Side-chain swaps in a nanobody against a Caulobacter ester cyclase

The starting design is a 116-residue nanobody, modelled with all three CDR loops against an ester cyclase from Caulobacter. Every structure and binding outcome here comes from computation rather than experiment.

Target: MSSDAAHEFIRRFTDFINSGDPKLAPELVSTDAIFHAPGTPAPLSGPDGYLELLAMLRSAFSDVRWVLEEAVAEGDKIAARFGMSGTNDGSFMGAPPTGKAFQVTSMAFYKLSGGKIVEERGLPDMLSILQQIGLVPQPS

Starting nanobody: QVQLVESGGGLVQPGGRLRLSCAASGFSSTFLLMQWYRQSPGTERELVAAIYLFSGRTDYGDSVKGRFTISRDNAKTTVYLEMNSLKPEDTATYYCSAFDYGDRYWGRGTQVTVSS

Modelled complex:
């Protein structure tokens, strides 16, 4: 995949994750895709699995949003860095909503095949999220 | 326009049982997640149970695990909460919530009161 095609893909994918548009999921996510999401007991799969992951996040942070900051591509892989933000207005990790907002960095590796994602490994700054929304104390 | 209507609340004695229903109307074939929340006076709204439409996965709040069961009908338009071994601490307004691809919807709630 060319560098221009990779950056076009990740921009389009960023629009998808921010909208949750169900028509875009099968265009960007392979039916065989596997997603390694923090806090889930098993990987989710396919376009419907990705939409379910987004619903899970939006149930805790209805305004969750990703801003693409940087992406690099090599072969069939894209590494991306996002600004990630949201407001805790739903239950998260078993705790009641706190009404507090967060702004953190999130990073992910994507593997592509046939112009679609076949694997994602994401790593949001989870400790910072938990600290900012008041579920974990910040160090003194 | 999507509407969620809860029913099945009422007055019940400790140790009793209730079944709540949440009927979705309007266009609902795209819901990904349906939930029950509850709120007592002076407390924060608390997640009771959730069911994910694609995976069938369920989650429960710690205070209700083993006593409450969330389920749905085959048409995926009605979600149920079976409440067993009810305690006075379960007294609350119970709200249904449904989540589609970008929006969350709330019902108006149904009152559950557990007292002798």
């Amino acid at each position: 995949m060319s560098s221009d095609a990779a950056h076009e893909f990740i921009r389009r994918f960023t629009d998808f994750i921010n909208s949750g548009d169900p028509k875009l999921a099968p265009e960007l996510v392979s039916t065989d895709a596997i997603f390694h999401a923090p806090g889930t007991p098993a990987p989710l799969s396919g376009p419907d699995g990705y939409l379910e992951l987004l619903a899970m996040l939006r149930s805790a942070f209805s305004d969750v949003r990703w801003v693409l900051e940087e992406a690099v591509a090599e072969g069939d892989k894209i590494a991306a860095r996002f600004g990630m933000s949201g407001t805790n207005d739903g239950s998260f990790m078993g705790a009641p909503p706190t009404g507090k907002a967060f702004q953190v960095t999130s990073m992910a590796f994507y593997k592509l095949s046939g112009g679609k994602i076949v694997e994602e490994r994401g790593l949001p700054d989870m400790l910072s999220i938990l600290q900012q929304i008041g579920l974990v104390p910040q160090p003194s | 326009q999507v509407q969620l209507v809860e029913s099945g609340g009422g007055l019940v004695q400790p140790g009793g049982r209730l079944r709540l229903s949440c009927a979705a109307s309007g266009f609902s074939s795209t819901f990904l997640l349906m939930q029950w929340y509850r709120q007592s006076p002076g407390t924060e709204r608390e997640l009771v149970a959730a069911i994910y439409l694609f995976s069938g996965r369920t989650d429960y709040g710690d205070s209700v695990k083993g006593r409450f069961t969330i389920s749905r009908d085959n048409a995926k338009t009605t979600v149920y909460l079976e409440m067993n071994s009810l305690k006075p601490e379960d007294t609350a307004t119970y709200y249904c919530s449904a989540f589609d691809y970008g929006d969350r919807y709330w019902g108006r709630g149904t009152q559950v009161t557990v007292s002798s």

Numbering is sequential along each chain, not by antibody convention. The nanobody sits mainly on a helical stretch of the target. In CDR1, Leu32 meets target Leu51 and Ala55, and Leu33 meets Ala55. In CDR2, Tyr52, Phe54 and Ser55 surround target Glu52. In CDR3, Phe99 rests against target Arg58 and Ser59, Tyr101 reaches Pro22 and Leu51, and Arg104 hydrogen-bonds to the Ser59 backbone. Framework Tyr37 and Leu47 meet target Ser91. Each round swaps nanobody residues in the parent sequence, the best design so far.

Round 1. Model says Leu32→Ala + Tyr52→Phe + Tyr101→Gly + Gly102→Ala strengthens the interface. Position 32 trades target Leu51 and Ala55 for Glu52, while nanobody Phe54 picks up Leu51. Phe52 keeps the tyrosine's partners, target Glu52 and Met56. Position 101 gives up its ring contacts and hydrogen-bonds through its backbone to target Arg58, and Ala102 grazes Ser19 and Arg58. Less bulk may let the loops settle better, though no single swap can be credited. All four enter the parent sequence.

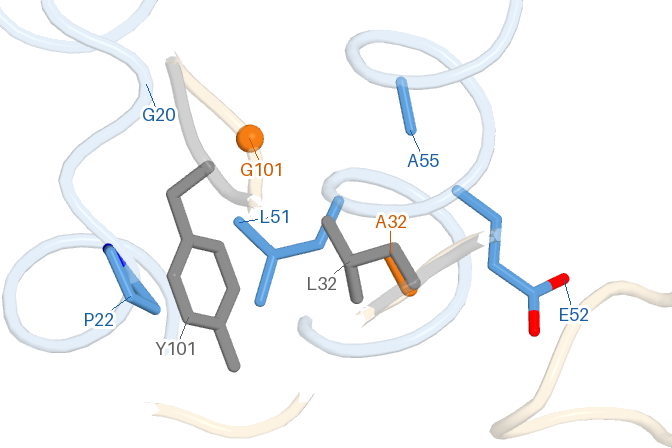
Tyr101→Gly and Leu32→Ala near target Pro22, Leu51, Glu52 and Ala55, with old side chains gray, new ones orange and target residues blue. Each close-up shows one of several predicted models, with close polar atoms joined by dashes; only those that persist from model to model count as bonds in the text.

Round 2. Variant Ser28→Asp gives predicted affinity parity. Neither residue holds a lasting contact with the target, so the added charge in CDR1 has no evident partner. Ser28 stays.

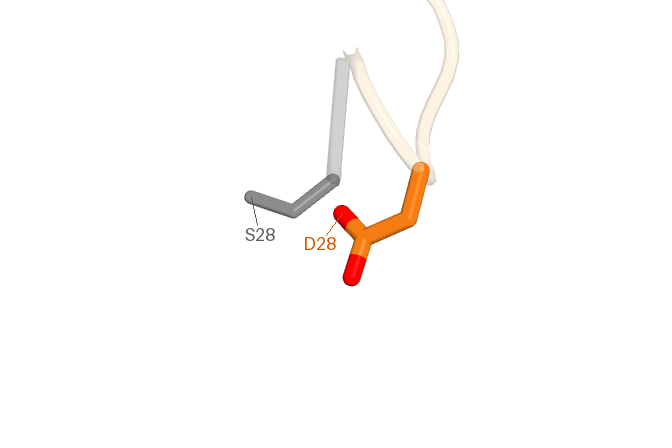
Ser28→Asp, with the old binder laid onto the new pose and no target residue close enough to draw.

Round 3. Per the run, Arg104→Asn appears to compromise predicted binding. Arginine lies against target Ser59 and hydrogen-bonds to its backbone; asparagine does neither, probably for lack of reach. The pose shifts, and despite some new CDR2 contacts, Leu33, Leu47 and Phe54 lose target Ala55, Ser91 and Leu51 respectively. Arg104 stays.

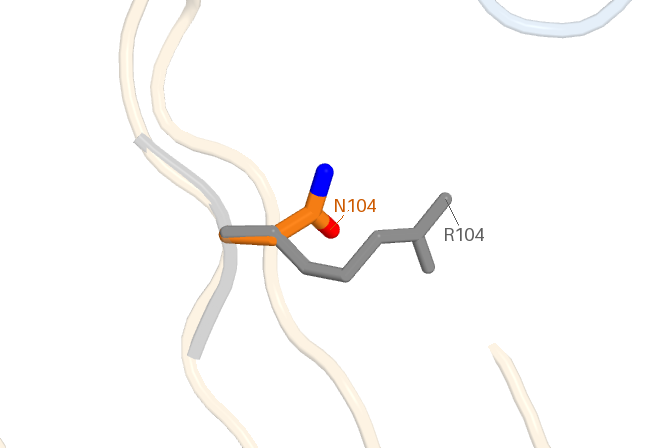
Arg104→Asn, with the old binder laid onto the new pose and no target residue within drawing range.

Round 4. Note: Leu33→Gly + Phe52→Leu + Phe54→Thr + Arg104→Ser is expected to weaken the complex greatly. The variant cannot be placed reliably on the target. Side chains that covered target Asp48, Leu51, Glu52, Ala55, Met56 and Ser59 all shrink at once, plausibly leaving too little surface to hold the helix. The parent sequence stands.

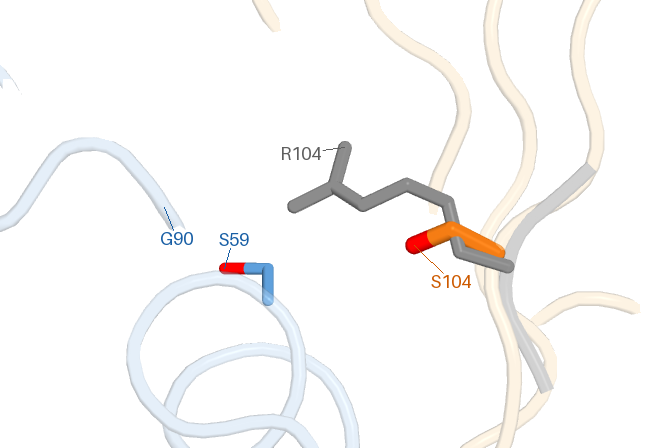
Arg104→Ser near target Ser59 and Gly90, with the variant laid onto the earlier pose.

Round 5. For the Leu33→Met + Phe52→Arg + Ser55→Glu + Ala102→Asp variant, predicted engagement of the target wanes sharply. No dependable binding mode emerges. Glu55 puts an acid where serine hydrogen-bonded to target Glu52, and Arg52 removes the ring beside target Met56. Either could hurt, but their effects cannot be separated. None is kept.

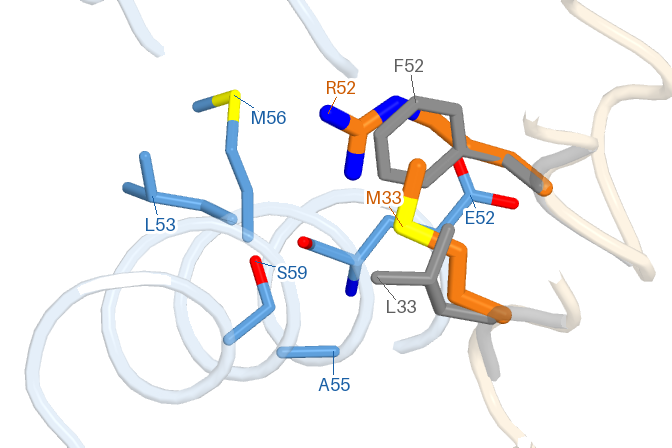
Phe52→Arg and Leu33→Met near target Glu52, Ala55 and Met56, with the variant laid onto the earlier pose.

Round 6. There is reason to expect that Phe99→Ile makes binding much stronger. Isoleucine keeps the ring's contacts with target Ala55 and Arg58 and adds Ser59. Gly101 loses its hydrogen bond to target Arg58, while Ala102 forms a backbone-to-backbone bond with target Ser19. The compact, branched side chain probably fits the helix better and lets CDR3 reseat. Ile99 joins the parent sequence.

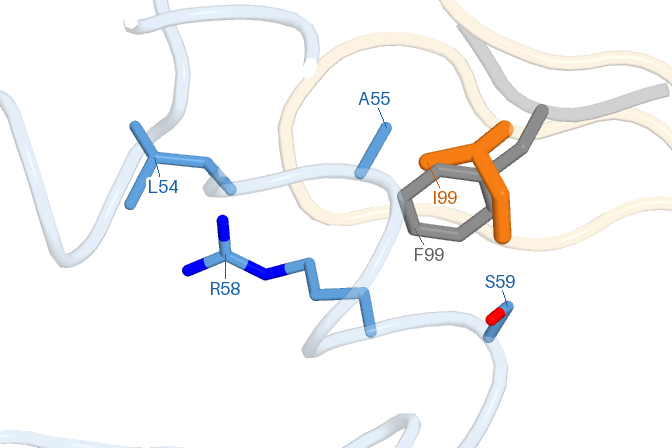
Phe99→Ile beside target Leu54, Ala55, Arg58 and Ser59.

Round 7. Model says Asp100→Tyr leaves the interface about as strong. Aspartate has no regular partner, whereas tyrosine reaches target Pro22. Ala32 also gains target Leu51, but Tyr37 loses its hydrogen bond to target Ser91, so the changes may cancel. Asp100 stays.

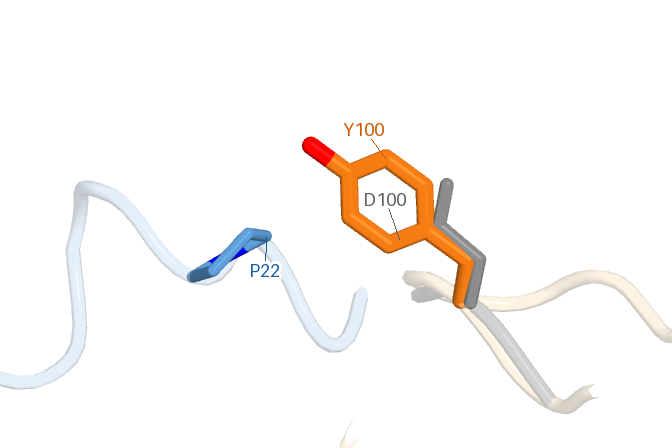
Asp100→Tyr beside target Pro22.

Round 8. Variant Phe31→Pro gives a predicted affinity gain. Neither residue makes sustained contact with the target, so contacts do not explain this. Proline restricts the backbone and might steady CDR1 just ahead of Ala32 and Leu33. Pro31 is carried forward.

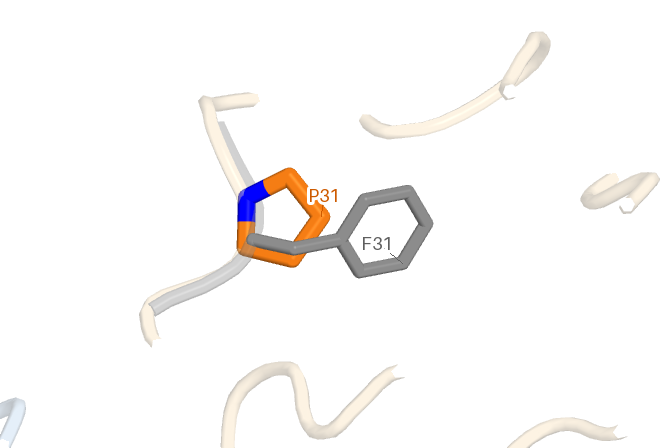
Phe31→Pro, with no target residue near enough to draw.

Round 9. Per the run, Phe54→Pro appears to lower predicted affinity. Phenylalanine spans target Asp48, Leu51 and Glu52, with a backbone hydrogen bond to Glu52. Proline, small and lacking an amide hydrogen, keeps only Asp48. Ala32 also loses target Glu52, and new contacts, including a salt bridge from nanobody Arg57 to that glutamate, apparently do not compensate. Phe54 stays.

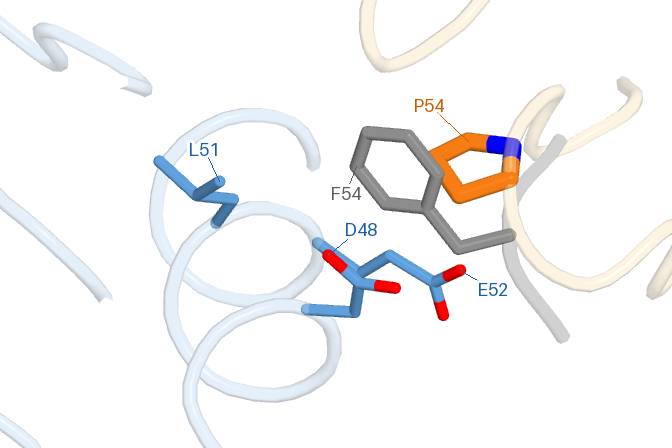
Phe54→Pro beside target Asp48, Leu51 and Glu52.

Round 10. Note: Leu33→Tyr is expected to weaken the complex. Leucine meets only target Ala55, while tyrosine extends to Met56 and Ser59, with further contacts appearing elsewhere. The wider reach does not account for the loss; the ring may simply suit this spot less well. Leu33 stays.

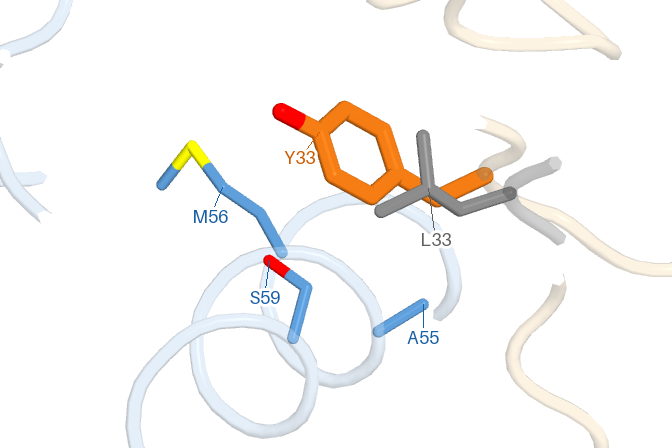
Leu33→Tyr beside target Ala55, Met56 and Ser59.

Round 11. For the Ala102→Asp variant, modelled engagement persists essentially unchanged. Both residues rest against target Ser19 and make the same backbone-to-backbone hydrogen bond, which needs no particular side chain. Ala102 stays.

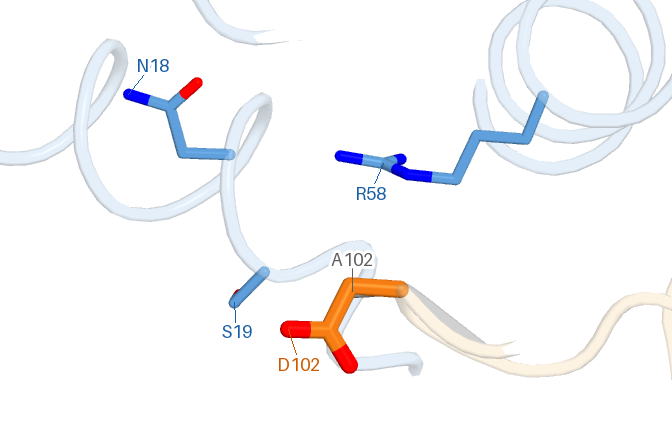
Ala102→Asp beside target Asn18, Ser19 and Arg58.

Round 12. There is reason to expect that Phe52→Tyr makes binding neither stronger nor weaker. Both rings lie against target Glu52 and Met56, and the hydroxyl finds no new partner. This suggests the opposite swap contributed little in round 1. Phe52 stays.

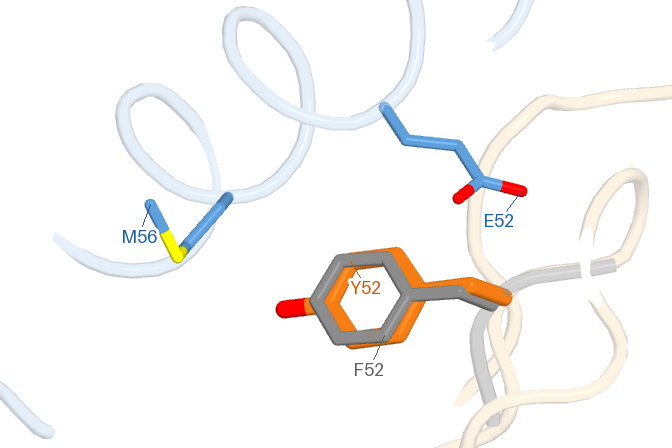
Phe52→Tyr beside target Glu52 and Met56.

Round 13. Model says Leu33→Tyr + Phe52→Arg + Phe54→Asn + Ile99→Phe severely weakens the interface. No trustworthy complex results. Tyr33 and Phe99, each disfavored in an earlier single comparison, bring rings toward target Ala55, while CDR2 loses both rings around target Glu52. The penalties may compound. The parent sequence stands.

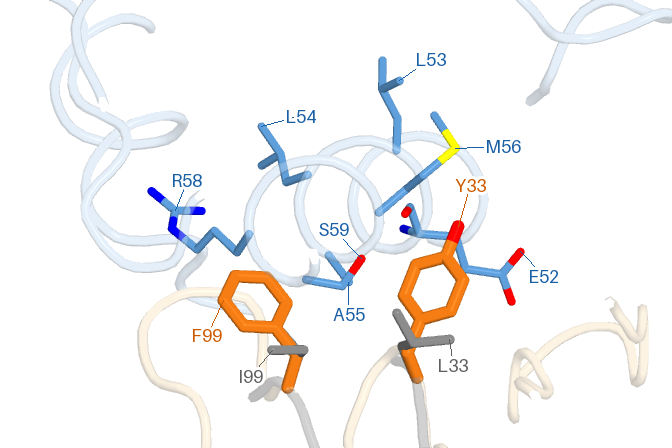
Leu33→Tyr and Ile99→Phe near target Ala55, Met56, Arg58 and Ser59, with the variant laid onto the earlier pose.

Round 14. Variant Leu33→Ile gives a predicted affinity loss. Both isomers touch target Ala55, so the contacts offer no explanation. Together with round 10, this hints that leucine's particular shape matters beyond size or hydrophobicity. Leu33 stays.

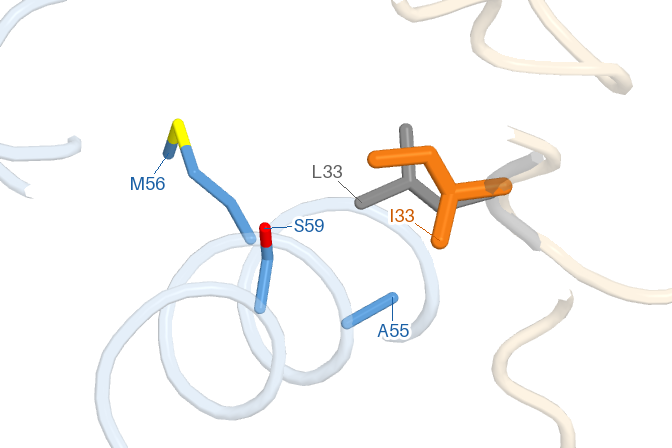
Leu33→Ile beside target Ala55, Met56 and Ser59.

Round 15. Per the run, Ala32→Gly + Leu33→Met + Gly101→Tyr + Ala102→Arg appears to compromise predicted binding heavily. Tyr101 spreads over target Ser19 through Pro22, which glycine at most skimmed, and Met33 adds target Ser59. However, Arg102 loses the Ser19 bond, Gly32 leaves target Glu52, and Phe54 loses target Asp48, Leu51 and its hydrogen bond. New salt bridges from Arg57 to target Glu52 and Arg104 to target Asp89 seem a poor exchange. None is kept.

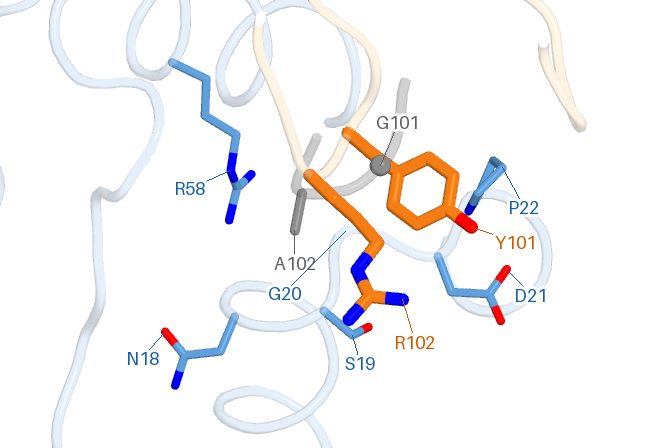
Gly101→Tyr and Ala102→Arg near target Ser19, Gly20, Pro22 and Arg58.

Round 16. Note: Ser29→Gln + Phe54→Arg + Ile99→Thr + Gly101→Asp is expected to weaken the complex greatly. Arg54 forms a salt bridge with target Asp48 but abandons Glu52. Thr99 keeps isoleucine's partners with a more polar side chain, and Gln29, like serine, only brushes the target. Asp101 lands near target Asp21, where like charges probably repel. Ala32 and Ala102 lose target Glu52 and Ser19 respectively. Blame cannot be apportioned, and the parent sequence stands.

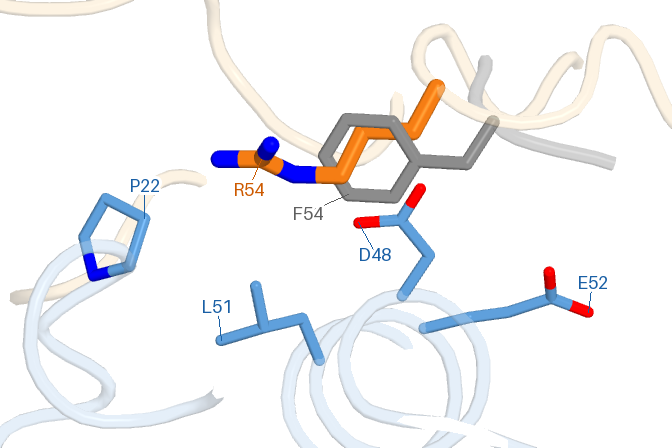
Phe54→Arg near target Pro22, Asp48, Leu51 and Glu52.

Round 17. For the Gln35→Tyr + Phe54→Tyr + Ile99→Glu + Arg104→Pro variant, predicted engagement drops steeply. Its placement is too uncertain to read contacts from. Glu99 would put a charge against target Ala55, Pro104 cannot reproduce arginine's bond to target Ser59, and Tyr35 adds bulk where glutamine grazed that serine. The milder swap at 54 cannot be judged separately. None is kept.

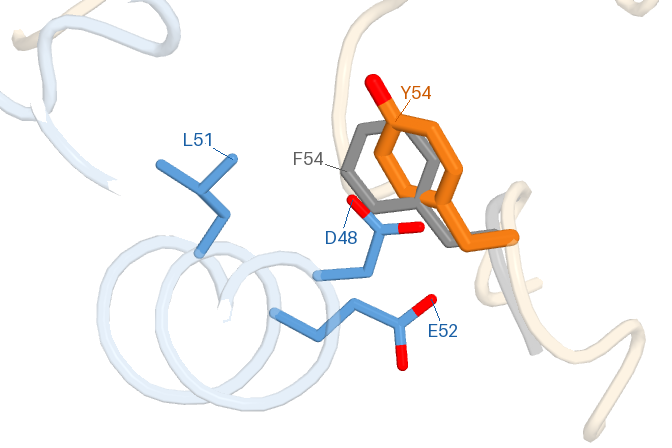
Phe54→Tyr near target Asp48, Leu51 and Glu52, with the variant laid onto the earlier pose.

The best design overall comes from round 8 and carries Phe31→Pro + Leu32→Ala + Tyr52→Phe + Phe99→Ile + Tyr101→Gly + Gly102→Ala. Its interface is confidently modelled, and it is predicted to bind far better than the start.

Final nanobody: QVQLVESGGGLVQPGGRLRLSCAASGFSSTPALMQWYRQSPGTERELVAAIFLFSGRTDYGDSVKGRFTISRDNAKTTVYLEMNSLKPEDTATYYCSAIDGADRYWGRGTQVTVSS

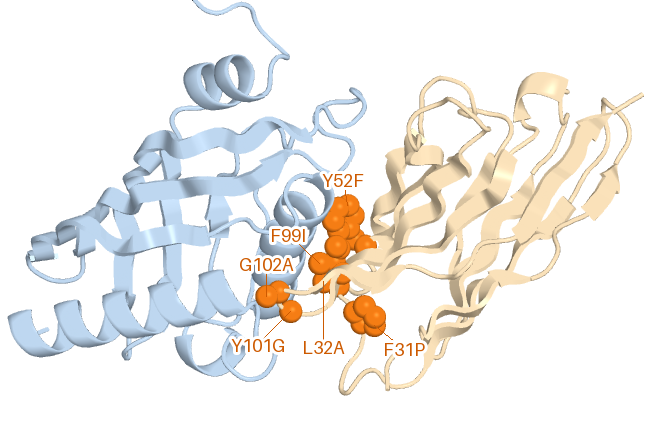
The whole final complex, with the target pale blue, the nanobody pale orange and side chains that differ from the start as orange spheres.

The predictions favor well-fitted hydrophobic side chains along the target's Asp48 to Ser59 stretch. On the nanobody, that means isoleucine over phenylalanine at 99, leucine at 33, either phenylalanine or tyrosine at 52, and phenylalanine at 54. Hydrogen bonds complete the interface: Phe54 and Ser55 to target Glu52, Arg104 to Ser59, Tyr37 to Ser91, and the backbone of 102, alanine or aspartate alike, to Ser19. Proline is favored at 31 without steady contact. Small residues at 32 and 101 belong to the preferred combination, though neither is tested alone.

The predictions disfavor tyrosine or isoleucine at 33, proline at 54, shortening Arg104, and replacing several helix-facing residues at once. An acid near target Asp21 is also suspect. Extra contacts or salt bridges are a poor guide here, since several variants gain them and are still predicted to bind more weakly.